# Redesigning a minibinder for a PadR-family protein

The starting design is an 84-residue minibinder that lays its first and third helices against a PadR N-terminal domain-containing transcription regulator from Bacillaceae. All structures and binding outcomes here are predictions, with no measured affinities behind them.

Target: MKNKLHQSYMSRLSFSENRRLAVKSAIKQKQTLEWEDFQTTCIRNILLSLKQEPKDGFALSTSLLKDLESPFRHQEADIYTLLHLLEEKGWIKGRWDDHIRIYRLTFMGKLTADRLVKGKAKTRTEIKQLIRMQL

Starting design: SEEEEEEVKARLKPIMKRLKKAVDHGDVEALKEILEELEKIAEDNPGPNEELREMLNAIKELIEEFEEDDEDDEDEDDDEEDKN

Modelled complex:
């Protein structure tokens, strides 16, 4: 008798907990997608900005945060994470000028930026995949 | 030397338009032709040239990516966006 009452209680907790976990999972998935869309927009704007001229990380992050009115309160550190990702991918390259790291597009980065200007859907998909593969 | 760099840049200029078109269409055969032309330019001008080196590396990567997609899918429905 005692074990059956306890198991019934735990079963009801399990159903309630499963619903709560499912809601938490859905909320987390939505937040992840909104964050990926913001990162995709940031990467696009970084590439397009560097197409104009080489820039340091502070200039890039300041311009991005000013122009992108994101509902996410993200800091300069998040932008530098994206710069590192792009440098690992080989789309940008940094060099030290005194104590400042100056970024430029590589040749592949120039091709990618050009395809973004032309509105190639495959390039936008590649950027989203790159974000999803980051560790 | 500056003269070699200017000669390489002059030889690269007409290739750039063809390269961008080939990349846009995923034209592996055009990319391979361009790669051979760039490799010959590199042989003719063996000095260091970061731009040429980056171009060669990028084209080799693109050829591998486009050939890998074709082998997996063999999709004959490559879209042509010329009308756009």
């Amino acid at each position: 008798m005692k074990n059956k009452l306890h198991q019934s209680y735990m079963s009801r907790l399990s159903f309630s907990e499963n619903r709560r976990l499912a809601v938490k999972s859905a909320i987390k998935q939505k937040q992840t997608l909104e964050w990926e869309d913001f990162q995709t927009t940031c990467i696009r704007n970084i590439l397009l900005s560097l197409k104009q001229e080489p820039k340091d990380g502070f200039a890039l992050s300041t311009s991005l945060l000013k122009d992108l009115e994101s509902p996410f309160r993200h800091q300069e550190a998040d932008i530098y994470t994206l710069l590192h990702l792009l440098e690992e991918k080989g789309w940008i390259k940094g060099r030290w000028d005194d104590h400042i790291r100056i970024y430029r597009l590589t040749f592949m980065g120039k091709l990618t930026a050009d395809r973004l200007v032309k509105g190639k859907a495959k390039t936008r998909t590649e950027i989203k995949q790159l974000i999803r593969m980051q560790l | 030397s500056e003269e070699e760099e200017e000669e390489v840049k002059a030889r690269l200029k007409p290739i750039m338009k063809r390269l961008k078109k080939a990349v846009d269409h995923g034209d592996v055969e055009a990319l391979k032709e361009i790669l051979e032309e760039l490799e010959k330019i590199a042989e003719d001008n063996p000095g260091p040239n970061e731009e040429l080196r980056e171009m060669l590396n990028a084209i080799k990567e693109l050829i591998e990516e486009f050939e890998e997609d074709d082998e997996d899918d063999e999709d004959e429905d490559d879209d042509e966006e010329d009308k756009n």

The binder's Met16, Leu19 and Met55 gather around the target's Phe107, while its Ala58 and Leu62 rest on Met108. Salt bridges run from binder to target: Asp24 to Lys118, Glu50 to Lys93 and Arg104, Glu54 to Arg104, and Asp69 to Lys122.

Each variant is compared with the parent sequence, the best design up to that point. Changes are always to the binder, and the contact partners named belong to the target.

## 1. Glu50→Ser + Ala58→Ile

In helix 3, Glu50 pairs with Lys93 and Arg104, and Ala58 touches Met108. What follows from shrinking one and enlarging the other?

Predicted affinity decreases, and the binder has no reliable placement. Serine lacks the charge for salt bridges, and branched isoleucine may crowd Met108; either could be responsible.

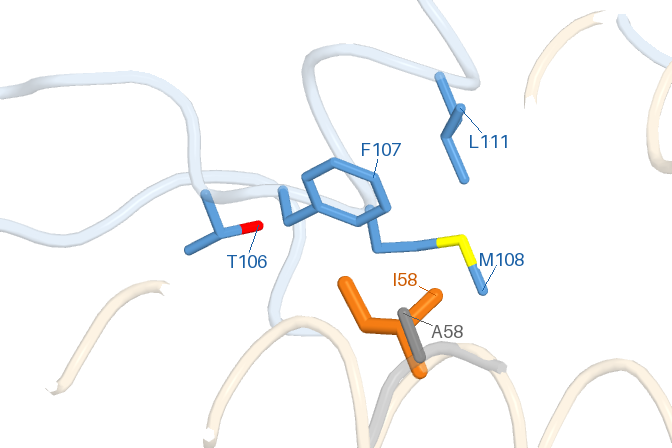
Ala58→Ile overlaid on the parent's pose near Phe107 and Met108, with the old side chain gray, the new one orange and target residues blue. Here and below, any dashes link polar atoms that lie close in one sampled model; the text follows the consensus of the predictions, so the two can differ.

## 2. Asp24→Gln + Glu50→Lys

Asp24, in helix 1, pairs with Lys118, and Glu50 with Lys93 and Arg104. What if one acid turns neutral and the other positive?

The modelled interaction gets much weaker, with no dependable pose. Neither replacement can form those salt bridges, and Lys50 probably repels its basic neighbors.

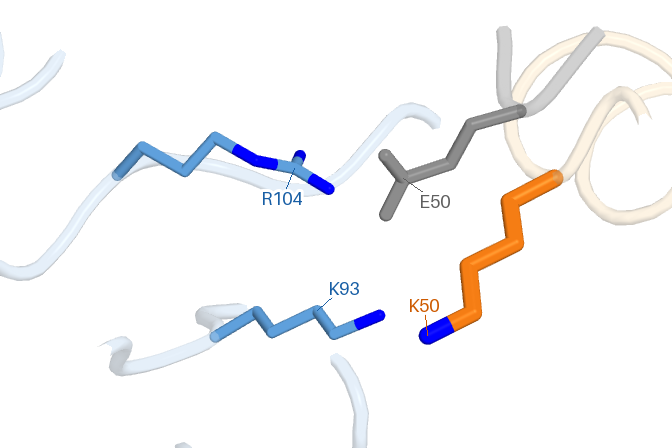
Glu50→Lys overlaid on the parent's pose beside Lys93 and Arg104.

## 3. Glu54→Tyr + Met55→Trp

Glu54 pairs with Arg104, touches Thr106 and hydrogen-bonds to the backbone of Phe107, the residue Met55 leans on. How do two aromatics fare here?

The predicted effect is strongly negative, and the placement becomes uncertain. Tyrosine gives up a charge with several partners, and both rings may be too bulky.

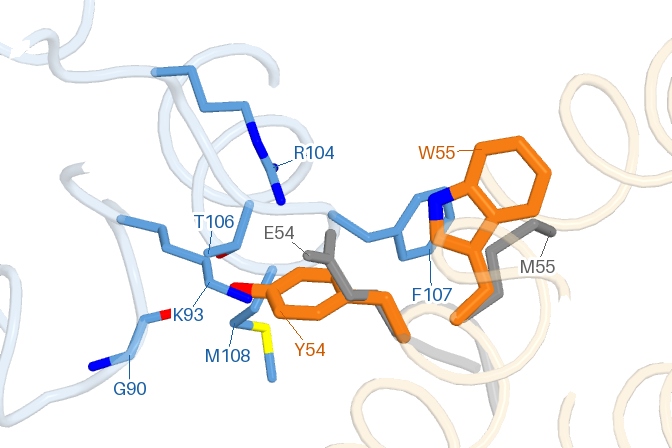
Glu54→Tyr + Met55→Trp overlaid on the parent's pose near Arg104, Thr106 and Phe107.

## 4. Glu61→Gln + Glu68→Ile

Neither Glu61, in helix 3, nor Glu68, in the following loop, has a steady partner. Does removing their charges matter?

Predicted affinity increases, and this variant becomes the parent. Gln61 hydrogen-bonds to Trp91 and the Lys89 backbone and rests against Met108, while Ile68 makes no lasting contact. Unlike glutamate, glutamine can donate hydrogen bonds, which plausibly explains the gain, although neither change is tested alone.

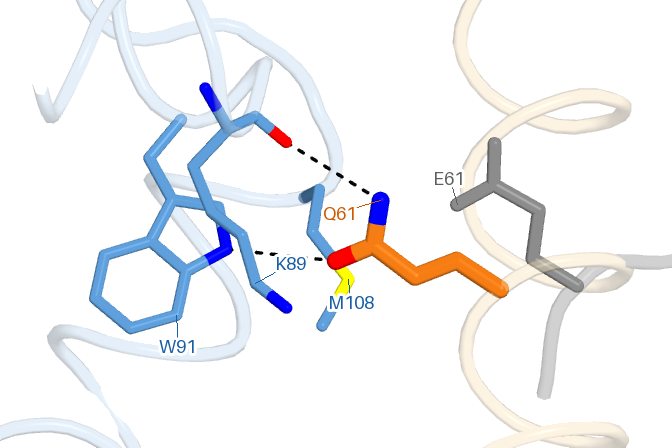
Glu61→Gln with Lys89, Trp91 and Met108.

## 5. Asp24→Glu + Glu50→Asn

Asp24 bridges to Lys118, and Glu50 to Lys93 and Arg104. What happens with a longer acid at 24 and an amide at 50?

Predicted affinity decreases sharply, and no trustworthy pose emerges. Position 24 keeps its charge, so suspicion falls on neutral Asn50, though the extra length of Glu24 could also matter.

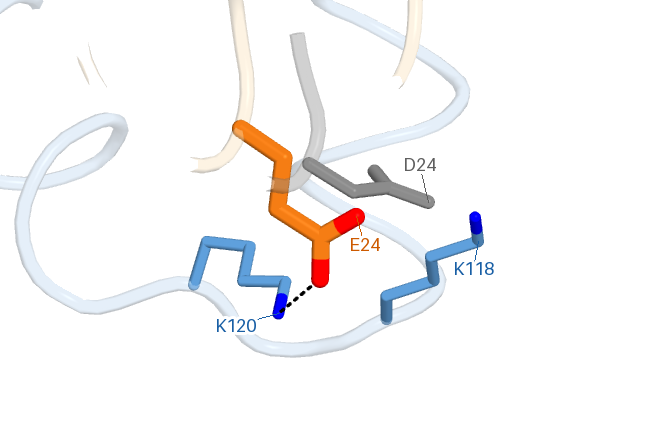
Asp24→Glu beside Lys118 and Lys120.

## 6. Asp24→Leu + Asp73→Glu

Asp24 pairs with Lys118, while the loop residue Asp73 has no steady partner. What do a hydrophobe and a longer acid do?

The modelled interaction gets weaker. Leu24 touches Lys118 and Glu73 stays free, while the Val23 contact with Arg115 and the Gln61 bond to Lys89 disappear. Nonpolar contact seems a poor substitute for the salt bridge.

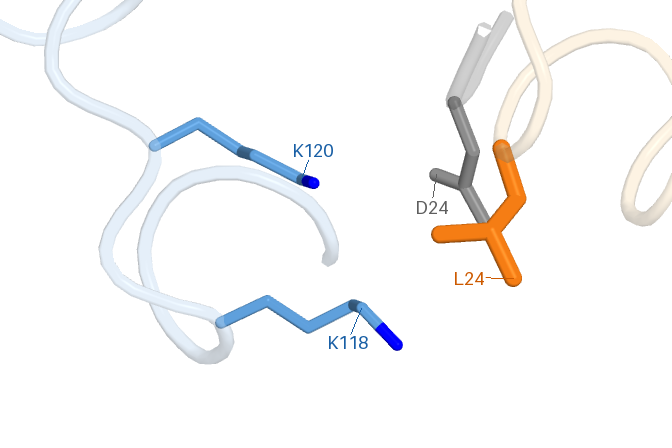
Asp24→Leu beside Lys118 and Lys120.

## 7. Met16→Gln + Met55→Ile + Asp69→Gln

Both methionines contact Phe107, and Asp69 now only grazes Lys122. How does this combination compare?

It is predicted to weaken binding. Ile55 still meets Phe107 and Gln69 lies against Lys122, but Gln16 loses touch with the target. Reduced cover for the Phe107 ring is one possible cause.

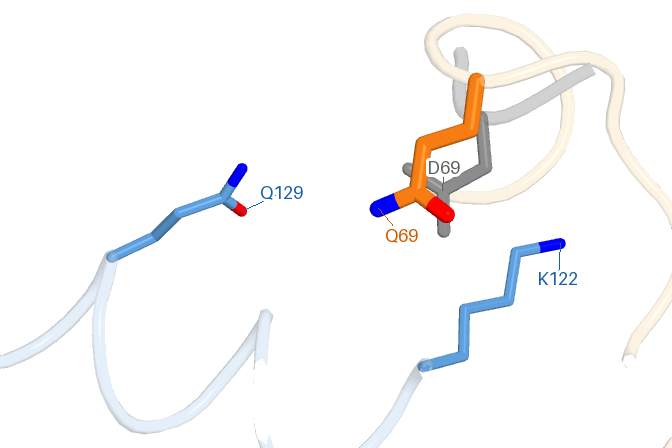
Asp69→Gln with Lys122 and Gln129.

## 8. His25→Lys + Leu62→Phe

His25, in helix 1, has no regular partner, and Leu62 sits on Met108. What is the effect of a lysine and a larger hydrophobe?

The predicted effect is negative. Phe62 reaches both Met108 and Leu111, the binder's Lys20 also meets Leu111, and Lys25 stays unengaged. These added contacts do not explain the decline.

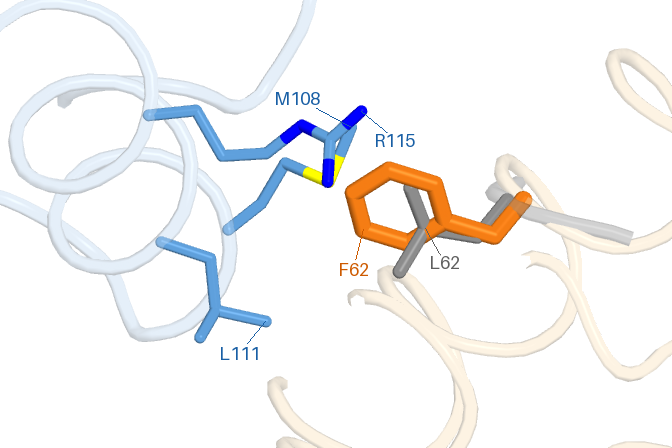
Leu62→Phe with Met108, Leu111 and Arg115.

## 9. Arg53→Lys + Ala58→Leu

Arg53, in helix 3, lies near the like-charged Lys93, and Ala58 meets Met108. What comes of lysine and leucine in their places?

The modelled interaction gets far weaker, leaving the pose unresolved. Position 53 stays positive, so crowding by Leu58 is the likelier cause, as may have happened with Ile58.

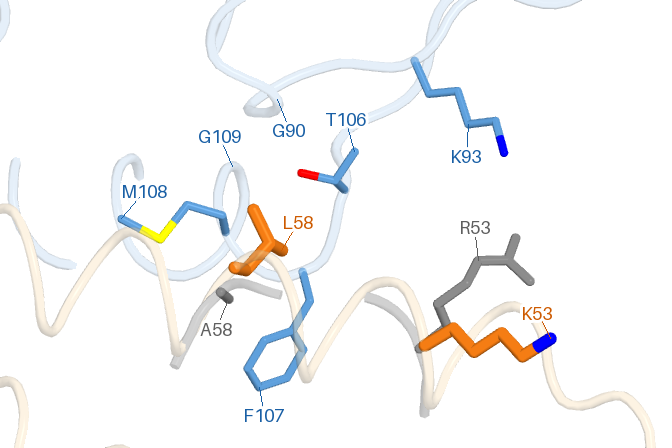
Arg53→Lys + Ala58→Leu overlaid on the parent's pose near Lys93, Phe107 and Met108.

## 10. Met55→Ile + Leu62→Phe

Met55 contacts Phe107, and Leu62 contacts Met108. How do these previously tried replacements behave together?

They are predicted to weaken binding greatly, and the binder finds no convincing position. Each has kept its contact in another variant, so perhaps the two stiffer side chains cannot fit at once.

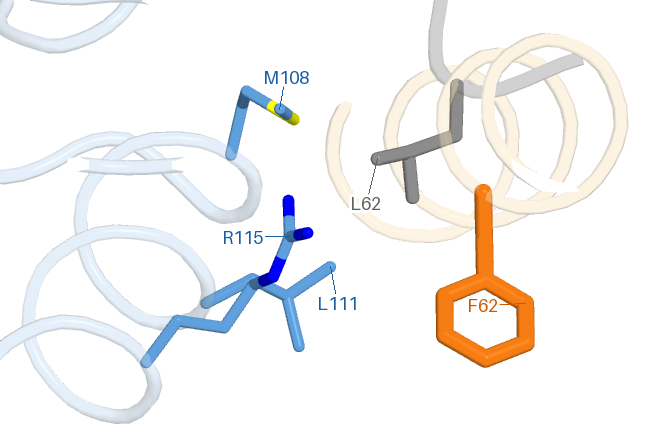
Leu62→Phe overlaid on the parent's pose near Met108, Leu111 and Arg115.

## 11. Leu19→Phe + Leu62→Val + Glu76→Asn

Leu19 touches Phe107, Leu62 touches Met108, and Glu76 is a loop residue without steady contacts. What if bulk moves from helix 3 to helix 1?

Predicted affinity decreases. Phe19 meets Phe107 and Leu111, Val62 keeps Met108, and Asn76 remains free. Val23 loses Arg115 and Gln61 loses its Lys89 bond, suggesting that the helices sit less well.

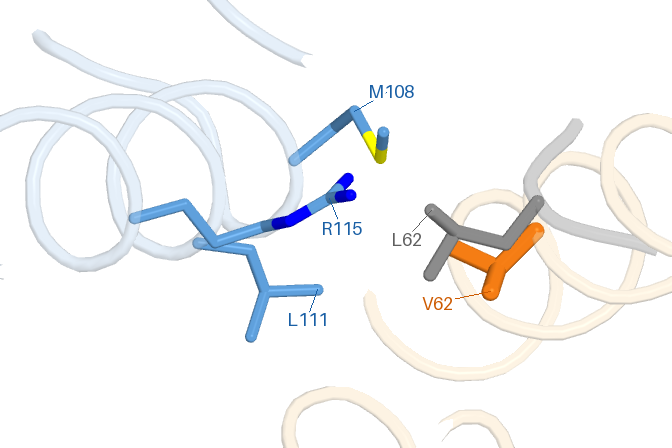
Leu62→Val with Met108, Leu111 and Arg115.

## 12. Glu50→Arg + Met55→Arg

Glu50 pairs with Lys93 and Arg104, and Met55 lies against Phe107. How does the interface respond to two arginines?

The predicted effect is heavily negative, with no credible pose. Arg50 probably repels the basic pair, and Arg55 would bring charge into a nonpolar cluster.

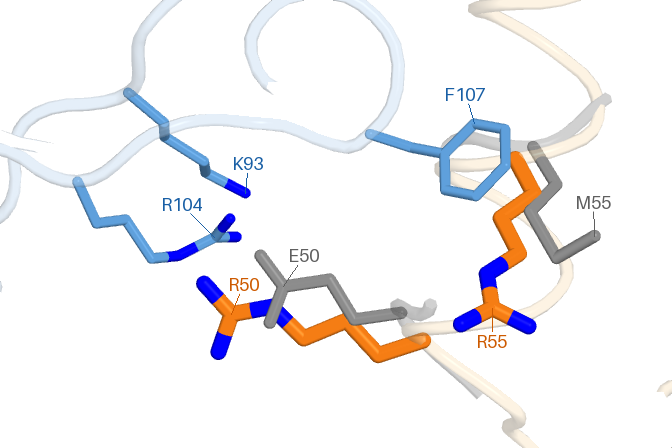
Glu50→Arg + Met55→Arg overlaid on the parent's pose near Lys93, Arg104 and Phe107.

## 13. Val23→Leu + Glu50→Phe

Val23, in helix 1, touches Arg115, while Glu50 bridges Lys93 and Arg104. What do larger hydrophobes bring?

Predicted affinity decreases steeply, and the placement is unreliable. The loss of the Glu50 salt bridges is again the likely cause, leaving the effect of Leu23 unclear.

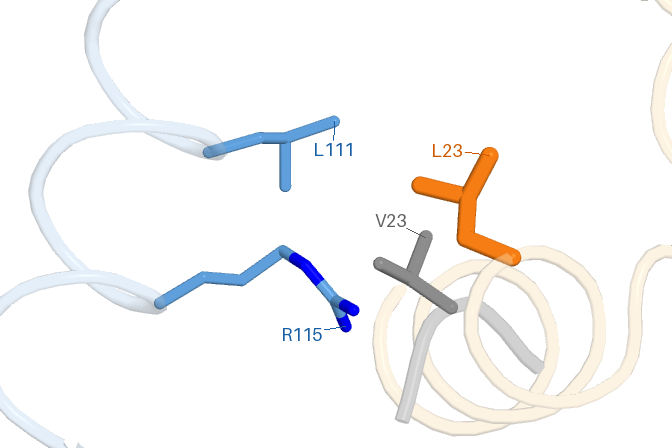
Val23→Leu with Leu111 and Arg115.

## 14. Leu19→Lys + Arg53→Tyr + Met55→Phe

Leu19 and Met55 flank Phe107, and Arg53 is close to Lys93. What results from a lysine and two rings?

The modelled interaction gets much weaker, without a well-defined pose. Tyr53 removes a possible repulsion, but charge at 19 or bulk at 55 may disrupt the fit around Phe107.

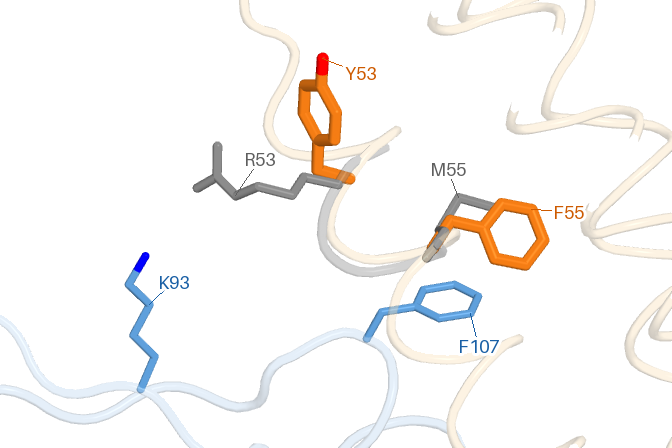
Arg53→Tyr + Met55→Phe overlaid on the parent's pose near Lys93 and Phe107.

## 15. Glu50→Leu + Arg53→Glu + Phe66→Ala

Glu50 pairs with Lys93 and Arg104, Arg53 neighbors Lys93, and Phe66, in helix 3, rests on Arg115. What if the acid moves one helical turn and the ring goes?

The variant is predicted to weaken binding. Leu50 only brushes the basic pair, Glu53 and Ala66 have no steady partners, and Gln61 loses its Lys89 bond. The relocated acid apparently cannot stand in for Glu50.

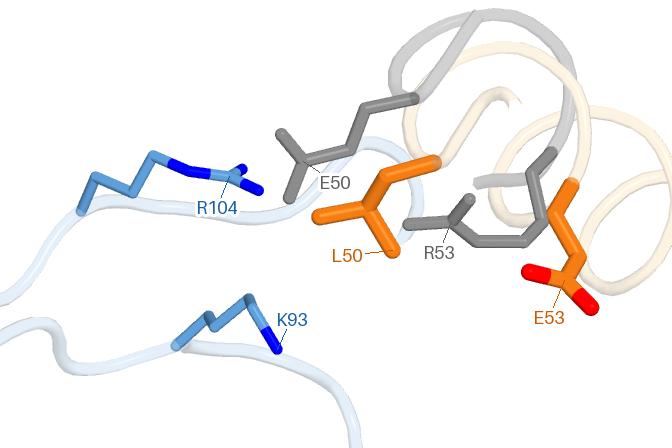
Glu50→Leu + Arg53→Glu with Lys93 and Arg104.

## 16. Leu19→Phe + Ala58→Trp

Leu19 contacts Phe107, and Ala58 contacts Met108. How do aromatics at both sites compare?

Predicted affinity decreases greatly, and the pose is indeterminate. Phe19 has been compatible with a defined pose before, so tryptophan probably overfills the space at 58.

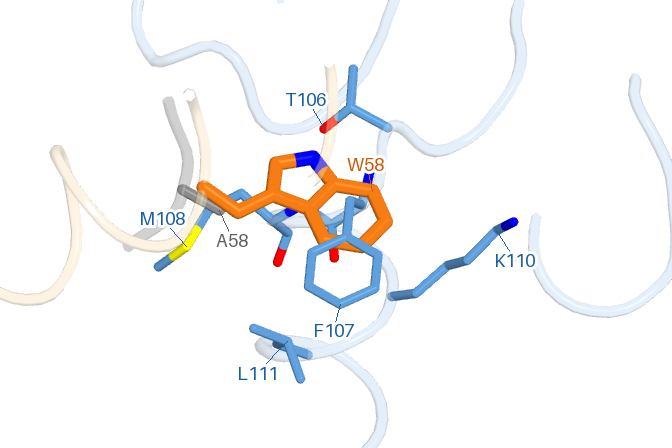
Ala58→Trp overlaid on the parent's pose near Phe107, Met108 and Leu111.

## 17. Glu50→Gln + Met55→Val + Glu76→Tyr

Glu50 bridges Lys93 and Arg104, Met55 touches Phe107, and Glu76 is unengaged. What follows from an amide, a smaller hydrophobe and a ring?

The predicted effect is strongly negative, with the binder's position in doubt. Glutamine keeps glutamate's shape, which suggests that charge matters at 50, though Val55 may also leave a gap.

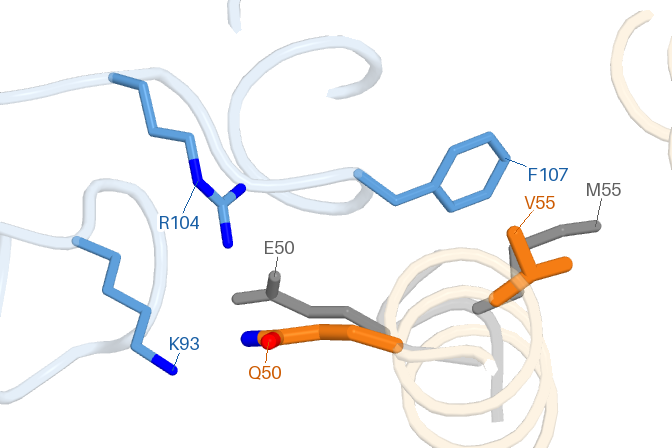
Glu50→Gln + Met55→Val with Lys93, Arg104 and Phe107.

## 18. Met55→Ile + Glu65→Leu

Met55 touches Phe107. Glu65, in helix 3, pairs with Arg115 but also lies near the like-charged Glu126. What do isoleucine and leucine do here?

The modelled interaction gets much stronger, making this the new parent. Ile55 keeps Phe107, and Leu65 nestles against Lys122 and Glu126. The pose shifts: Glu50 adds close contact with Lys93, the Ile68 backbone hydrogen-bonds to Lys122, and Val23 leaves Arg115.

Since Ile55 also appears in two less favorable variants, Leu65 is the likelier driver, though it is not isolated. Relieving repulsion and covering the target side chains' carbon stems may outweigh the lost salt bridge.

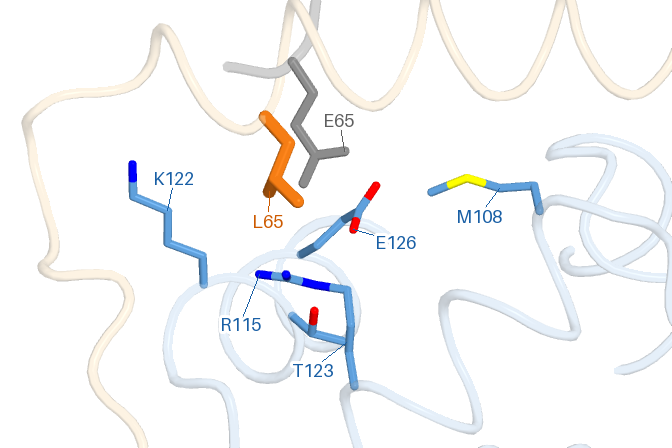
Glu65→Leu with Arg115, Lys122 and Glu126.

## 19. Glu4→Ser + Met16→Lys + Leu19→Val

Glu4, in a loop near the N-terminus, has no steady partner, while Met16 and Leu19 both touch Phe107. How do serine, lysine and valine fare?

The changes are predicted to strengthen binding and are carried forward. Ser4 stays free, and Lys16 and Val19 both retain Phe107. Lysine's long carbon stem may cover the ring as Gln16 did not, but the contacts leave the gain unexplained.

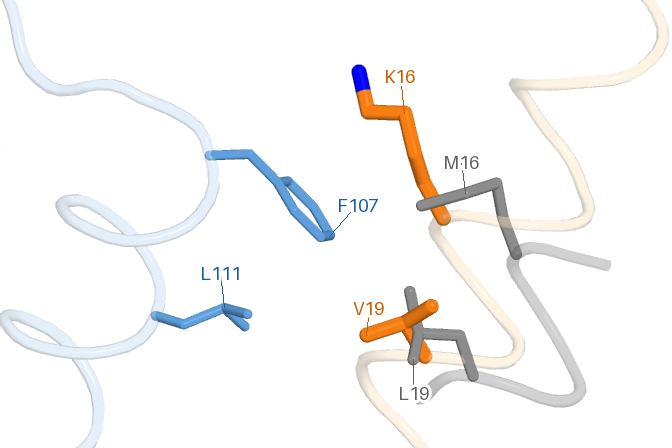
Met16→Lys + Leu19→Val with Phe107 and Leu111.

## What the target asks of a binder

Variant 19 is the best overall, with a confidently modelled interface and far higher predicted affinity than the start. It carries Glu4→Ser + Met16→Lys + Leu19→Val + Met55→Ile + Glu61→Gln + Glu65→Leu + Glu68→Ile.

Final design: SEESEEEVKARLKPIKKRVKKAVDHGDVEALKEILEELEKIAEDNPGPNEELREILNAIKQLIELFEIDDEDDEDEDDDEEDKN

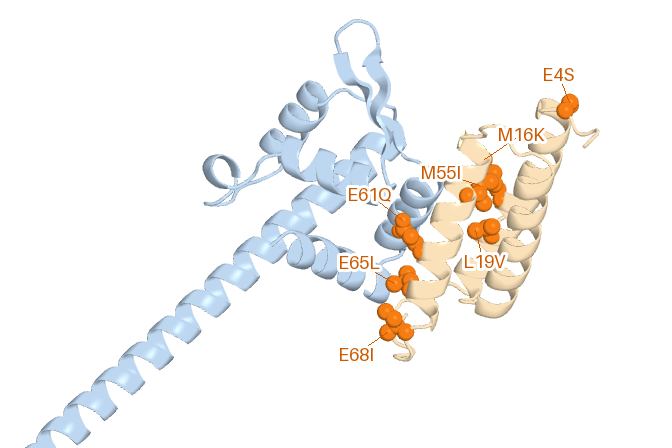
The whole final complex, with the target pale blue, the binder pale orange and side chains that differ from the start as orange spheres.

The predictions favor a compact nonpolar center. The target's Phe107 and Met108 are covered by the binder's Val19, Ile55, Ala58, Leu62 and the stem of Lys16. Beside them, Gln61 supplies hydrogen bonds to Lys89 and Trp91.

Around that center, they favor acids facing the target's bases: Glu50 for Lys93 and Arg104, Glu54 for Arg104 and the Phe107 backbone, and Asp24 for Lys118. In the final model, Asp73 also pairs with Arg115, on which Phe66 rests. At 65, near the target's Glu126, leucine appears preferable to an acid.

Although the changes always come in combinations, the predictions consistently argue against removing the charge at 50, replacing Asp24, enlarging Ala58, or putting aromatic rings at 19, 55 or 62.